# Mutating a minibinder against a TIGR02301 family protein

The target was a TIGR02301 family protein from Pseudohoeflea suaedae: MFAFVGIGVVDAAKAQSVSTATPAEVTGATRYDKKLLRLAEILGSLQYLRNLCGETGESVWRETMEKLLDAEAPDDELRHERLTAGYNRGFRTFASVYTSCSDAAVEAEARYRGEGESLTADIVARYGN

The starting binder had 65 residues: NDDDDDDLFLTAEDRRFRRLMRRLEAQGFTPIEIILIIFVAQRGDDDDEEVRALIAILAARRARR

The predicted pose of the binder on its target:
Amino acid sequence: MFAFVGIGVVDAAKAQSVSTATPAEVTGATRYDKKLLRLAEILGSLQYLRNLCGETGESVWRETMEKLLDAEAPDDELRHERLTAGYNRGFRTFASVYTSCSDAAVEAEARYRGEGESLTADIVARYGN
Amino acid sequence: NDDDDDDLFLTAEDRRFRRLMRRLEAQGFTPIEIILIIFVAQRGDDDDEEVRALIAILAARRARR
Repeated sequence: MFAFVGIGVVDAAKAQSVSTATPAEVTGATRYDKKLLRLAEILGSLQYLRNLCGETGESVWRETMEKLLDAEAPDDELRHERLTAGYNRGFRTFASVYTSCSDAAVEAEARYRGEGESLTADIVARYGN
Repeated sequence: NDDDDDDLFLTAEDRRFRRLMRRLEAQGFTPIEIILIIFVAQRGDDDDEEVRALIAILAARRARR
């Protein structure tokens, strides 16, 4: 059995796909997924910090995360899991550090809100239809 | 509206943002655009002017598609 059917130049369909994919196209797809994962992490962190320093029971960032999942992972369970894990990781990061609202927690919320806005604006600008 | 039990945990602010999200969806904004608008609307009390400006910018960009 020939070992190079799936990765060899002789397999023109697969080799052509590998050869025709530009570094920019591959890098762009990888960067998009990284941006989505970071956005999910920010939403989780903001959900914790908002409930810590804002009104108890606020869920705007969790609902925003649900909208992101519906848009980006409607039928992709692996992507859904990865984004959800990022959200939960962001939440737990601050839950393990801040147990009461402090000046540091307020400052962290402001920084994460700013990063989330900038990241989302970048996604809209680069990948918006 | 359903009168879901989940409404027991919603603040007035959460209900306001739910209505905003649904309104923007009805206007045809994408989920990512809606998320951006939510970030701007969460800055503070003066979000009306900045939110309106952002919505106008995004609407103009959609019209160019």

The site was mostly helical, with a hydrophobic patch around target L39, L43, L46, W61 and L68, bordered by the charges of E63, K67, R113 and E117. The binder's second helix lay across this patch, while its first ran past target E58 to K67.

All structures and binding outcomes here were computed, not measured. Each variant was made by mutating the best binder so far, the incumbent, and was compared with it.

1. R43F and L58Y were made together. Binder R43, on the second helix, had formed a salt bridge with target E117, while binder L58, on the third, only grazed target V124. The variant showed greatly reduced predicted binding and was dropped. Y58 rested against target V124, but F43 found no stable partner. Losing the charge pair probably hurt, though the tyrosine may have contributed too.

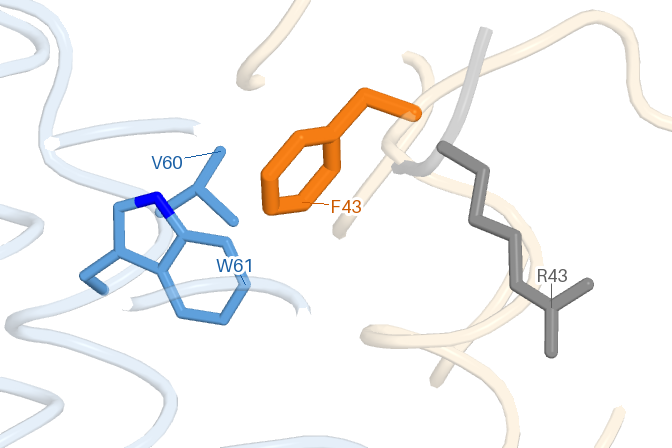
R43F near target V60 and W61, with the old binder laid onto the new pose, the old side chain gray, the new one orange and target residues blue. The close-ups each come from a single predicted structure, whose polar contacts are dashed; the discussion ignores those that don't recur across predictions.

2. D14P replaced a first-helix aspartate that lay against target E58 and S59, hydrogen bonding to S59 and to the backbone of S59 and V60. The mutation was predicted to leave affinity about the same and was not kept. Proline held none of those contacts. New packing elsewhere, including binder F39 on target T120, may have compensated, or the hydrogen bonds may have been worth little more than those aspartate makes with water.

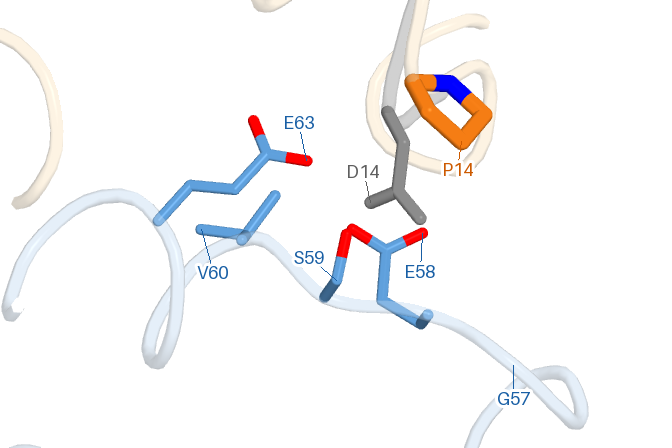
D14P beside target G57, E58, S59, V60 and E63.

3. F39V shrank a second-helix residue whose ring reached target L39, L43, L46, W61, R113, G116 and E117. Following this change, predicted binding was reduced, and the phenylalanine stayed. Valine touched only target W61 and E117. It was presumably too short to fill the leucine-lined pocket, and added contacts from binder M21, P31 and I32 did not make up the difference.

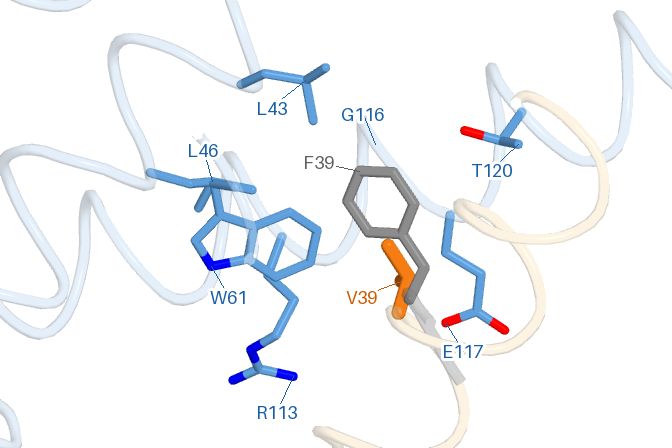
F39V among target L43, L46, W61, R113, G116, E117 and T120.

4. E25V removed a first-helix glutamate that had paired with target K67. The variant showed essentially unchanged predicted binding and was set aside. Valine had no lasting contact with the target, and packing shifted a little elsewhere. The salt bridge seemed dispensable, as charge pairs at the wet edge of an interface often are.

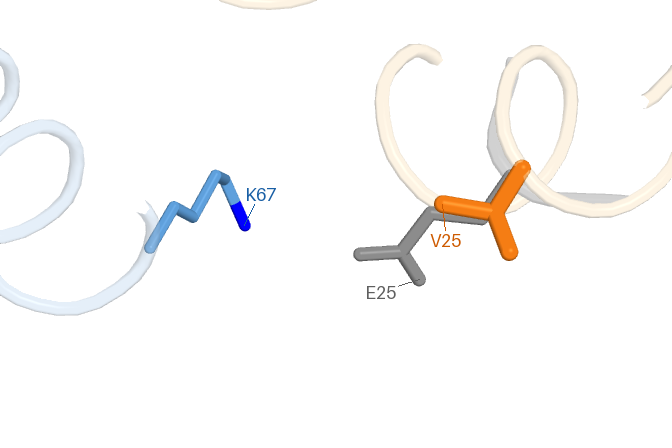
E25V opposite target K67.

5. P31I changed the proline at the start of the second helix, which had touched only target A71. The mutation was predicted to improve affinity, and this variant became the incumbent. Isoleucine kept the contact with A71 and extended to target K67 and L68, while binder F39 traded target L43 for T120. The gain likely came from covering more nonpolar surface, including the hydrocarbon stem of the lysine.

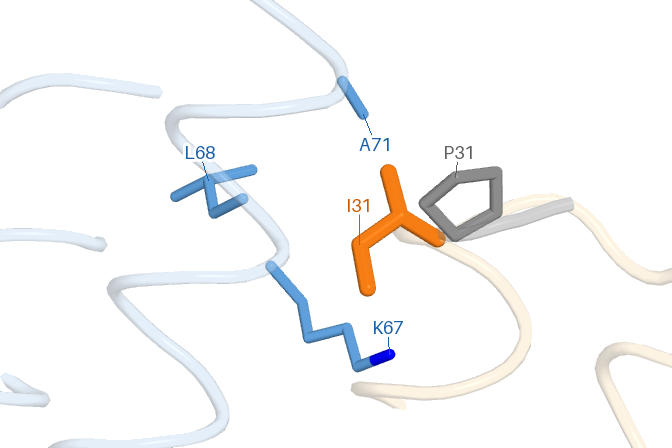
P31I against target K67, L68 and A71.

6. I32V trimmed the next residue, which sat on target I123 and V124. With this mutation, computed binding was about the same, so isoleucine remained. Valine reached both partners, suggesting that the extra methyl group added little. Binder T11 and D14 slipped off target E58 without apparent cost.

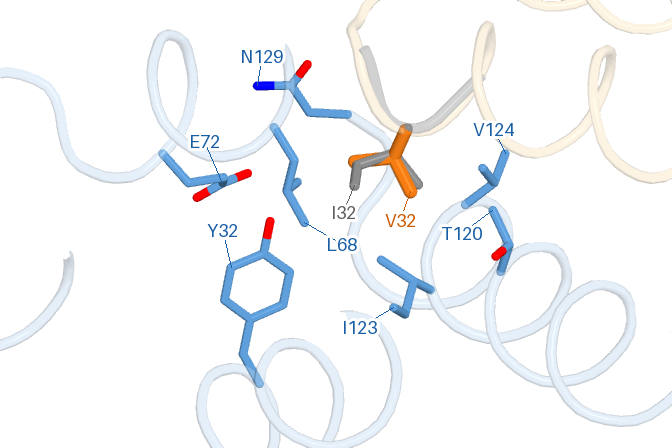
I32V with target Y32, L68, E72, T120, I123, V124 and N129.

7. I32F put an aromatic ring in place of the same isoleucine on target I123 and V124. The variant showed no real change in predicted binding and was not adopted. The ring kept I123, left V124 and reached target Y32, L36, L39, L68 and E72. The contacts do not explain why this wider reach brought no gain, but the position evidently accepted hydrophobic residues of quite different sizes.

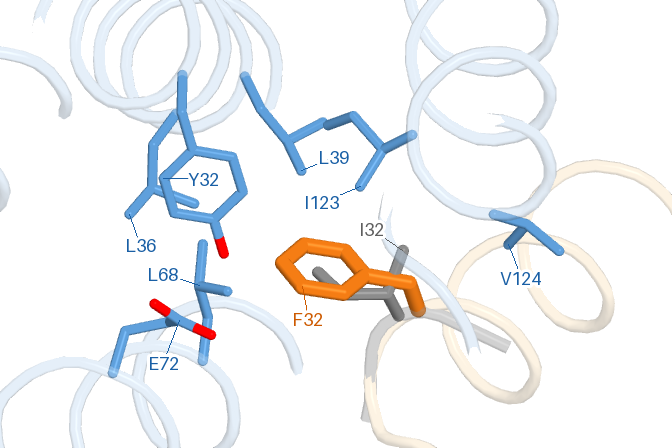
I32F among target Y32, L36, L39, L68, E72, I123 and V124.

8. M21R and Q42A came as a pair. Binder M21, on the first helix, had leaned on target K67; binder Q42, on the second, touched target W61 and made a backbone hydrogen bond with target R113. Together they were predicted to improve affinity, and both joined P31I in the incumbent. R21 still lay along K67 and added a salt bridge to target E63, while A42 kept only W61. Binder E25 lost its bridge to K67. Arginine plausibly suited the spot by offering both a long stem and a positive tip, but the credit could not be divided between the mutations.

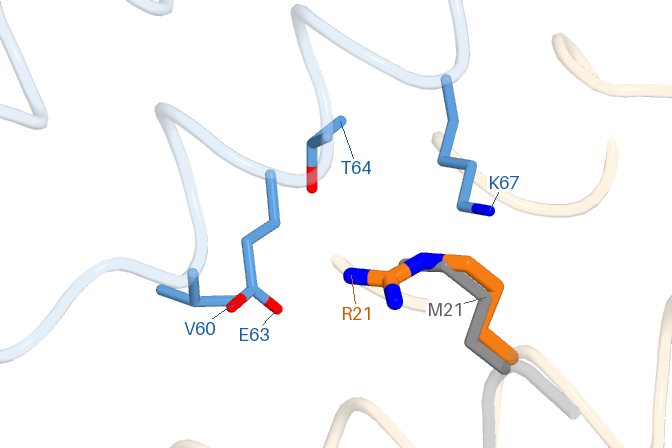
M21R beside target V60, E63, T64 and K67.

9. F9Y altered a binder loop residue with no stable target contact, and R21D reversed the charge of the arginine spanning target E63 and K67. Following these mutations, predicted binding was reduced, and neither was retained. Y9 stayed off the target. D21 gave up E63 and paired with K67, as did binder E25, while binder E13 paired with target R50. These new salt bridges did not rescue the variant. An acid near E63 was the likelier culprit, though it was not tested alone.

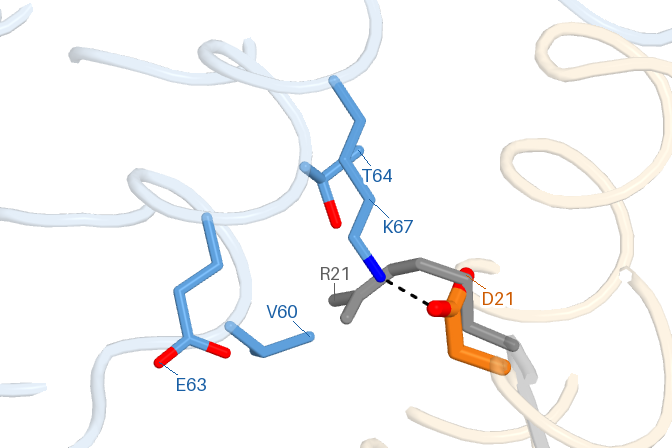
R21D beside target V60, E63, T64 and K67.

10. R43I, on its own, replaced the arginine paired with target E117. The variant showed weaker predicted binding, so arginine stayed. Isoleucine touched target R113 but offered nothing to the glutamate. Together with the first variant, this suggested that the position needed a charge partner for E117, for which hydrophobic bulk was a poor substitute.

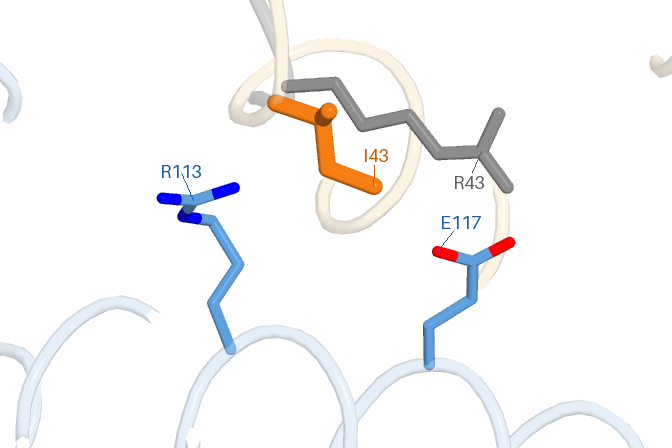
R43I near target R113 and E117.

11. E25L and I31M were combined. Binder E25 by now only brushed target K67, while binder I31 covered target K67, L68 and A71. The pair was predicted to leave affinity roughly as it was, and the incumbent stood. L25 made no persistent contact, and M31 kept K67 and A71 but not L68. A flexible hydrophobic side chain apparently served about as well as a branched one at 31.

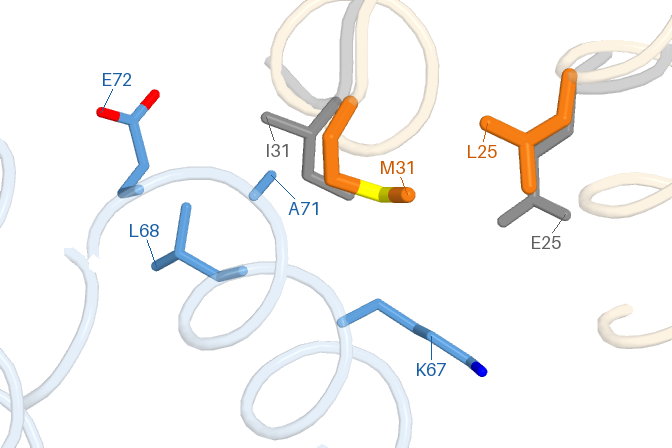
I31M and E25L with target K67, L68, A71 and E72.

12. L36Y enlarged a second-helix leucine resting on target T120 and A121. After this mutation, modelled binding was essentially unaltered, and it was not carried forward. Tyrosine kept both contacts and added target E117. The small target residues here probably left room for a ring without providing a pocket to reward it.

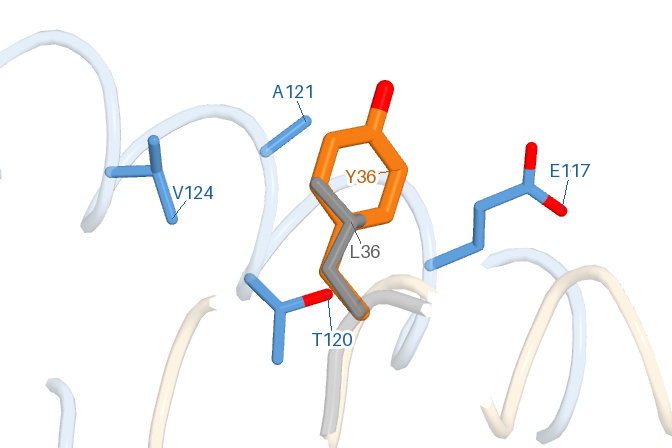
L36Y over target E117, T120, A121 and V124.

13. I34T changed a second-helix residue with no regular target partner, and R65Q changed the binder's last residue, which touched target N129. The variant showed about the same predicted binding and was passed over. T34 remained out of contact and Q65 still met N129, so this contact between chain ends did not seem to need a positive charge.

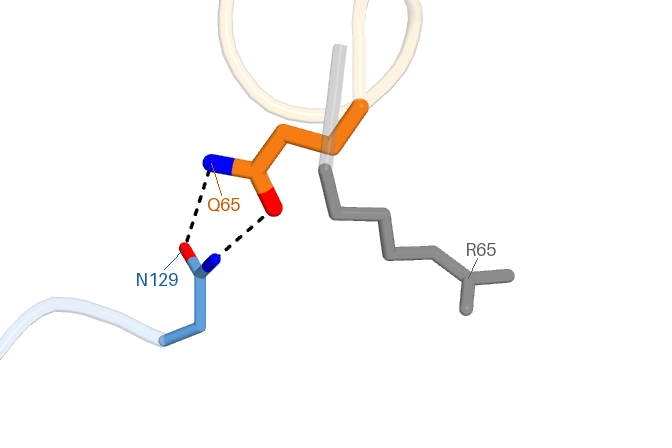
R65Q next to target N129.

14. I35V was combined with L36Y. On the second helix, binder I35 had lain on target T64, L68 and T120, and binder L36 on target T120 and A121. The pair was predicted to make little difference to affinity and was not kept. V35 exchanged target L68 for L39, and Y36 again added target E117. Since L36Y alone had been neutral, the smaller residue at 35 was probably tolerated in its own right.

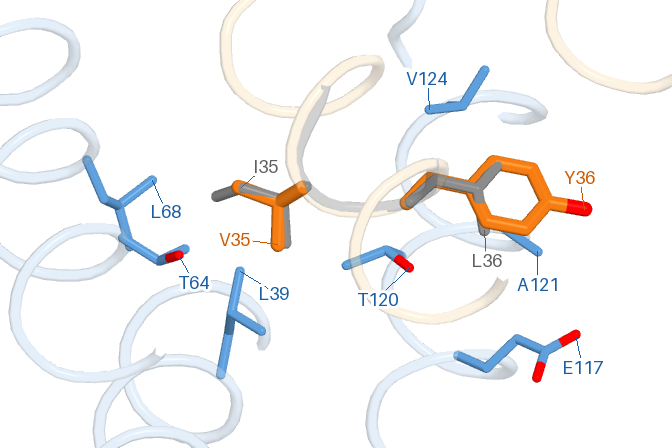
L36Y and I35V with target L39, T64, L68, E117, T120, A121 and V124.

15. I38L swapped in an isomer of the second-helix isoleucine that pressed against target W61. Following the swap, predicted binding was reduced, and isoleucine was retained. Leucine only skimmed target W61 and T64; binder T11 also left target E58, and binder D14 lost a hydrogen bond to target S59. With size unchanged, shape was the likely cause: branching close to the backbone seemed to fit the tryptophan better.

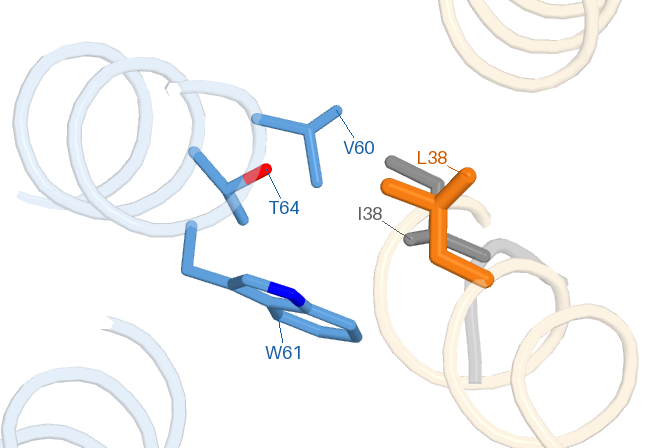
I38L beside target V60, W61 and T64.

16. V40R placed a positive charge where a second-helix valine had touched target E117. The variant showed much the same predicted binding and was not taken up. Arginine preserved the packing and formed a salt bridge with E117. That glutamate already had binder R43 as a partner, which may be why another added little.

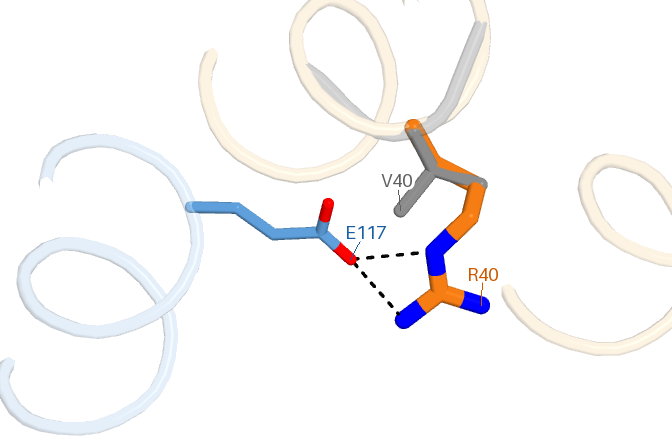
V40R next to target E117.

17. D14N and I35L were made together. Binder D14 had touched target E58 and hydrogen bonded to target S59, and binder I35 lay on target T64, L68 and T120. The mutations were predicted to leave affinity about level, so the incumbent stayed. N14 kept those interactions and added a bond to the backbone of target G57. L35 left target L68 for L39 and L43. Meanwhile, binder R21 lost its bridge to target E63 and binder E33 left target V124. Gains and losses may have cancelled, but that bridge was apparently not indispensable.

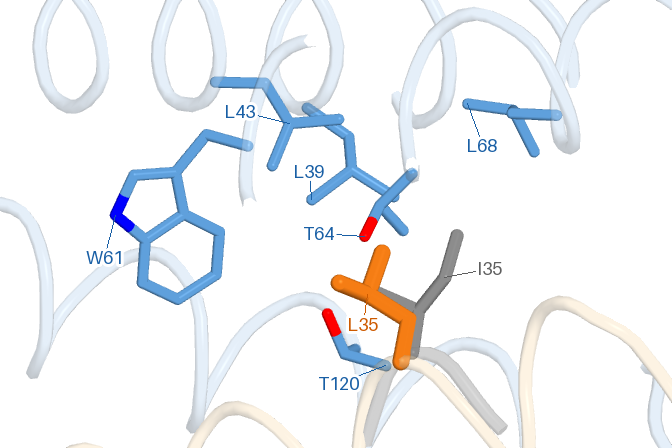
I35L among target L39, L43, W61, T64, L68 and T120.

18. R21A cut back the arginine that paired with target E63 and lay along K67, and L58V shortened the third-helix leucine at the fringe of target V124. With both changes, predicted binding was greatly reduced, and the variant was discarded. Neither new residue held on to the target, although binder E25 regained its bridge to target K67. Losing both the charge and the stem at 21 was a plausible cause. However, both variants altered at 58 fared very poorly, so that leucine may have mattered too, perhaps by supporting the binder's fold.

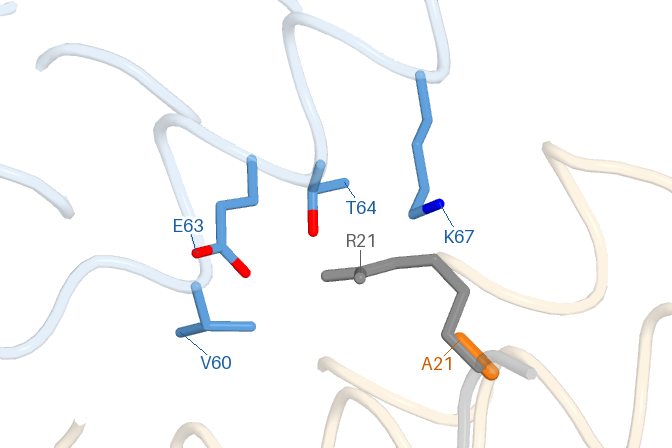
R21A opposite target V60, E63, T64 and K67.

The best design overall carried M21R, P31I and Q42A, and had a confidently modelled interface with better predicted binding than the start: NDDDDDDLFLTAEDRRFRRLRRRLEAQGFTIIEIILIIFVAARGDDDDEEVRALIAILAARRARR

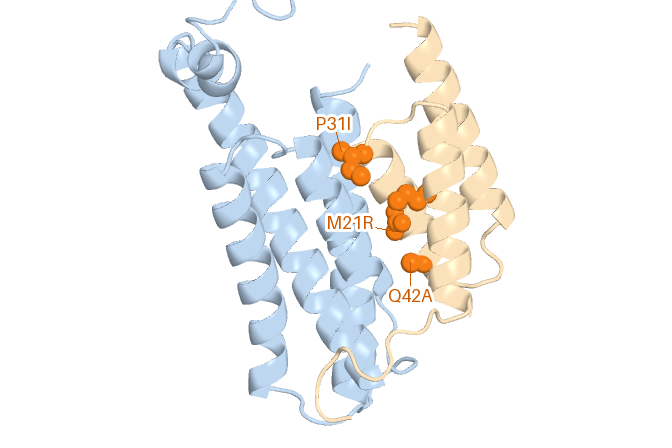
The final complex, with the target pale blue, the binder pale orange and side chains that differ from the start as orange spheres.

The predictions favored a hydrophobic second helix with well-placed positive charges on either side. At its center, they favored a large ring at binder 39 for the pocket by target L46 and W61, and isoleucine at binder 38 against W61. Binder 31 did best with a hydrophobic side chain long enough to reach target K67 as well as A71. Arginine was preferred at binder 43, facing target E117. It was also favored at binder 21, across target E63 and K67, though that gain came together with alanine at 42.

Binder 32, 35 and 36 accepted the other hydrophobic residues tried, while 14, 25, 40 and 65 seemed permissive. Extra contacts or salt bridges did not by themselves improve predicted binding. The predictions argued against valine at 39, leucine at 38 and hydrophobic replacements at 43 and, less certainly because these came only in pairs, against an acidic or tiny residue at 21 or replacing the binder's L58.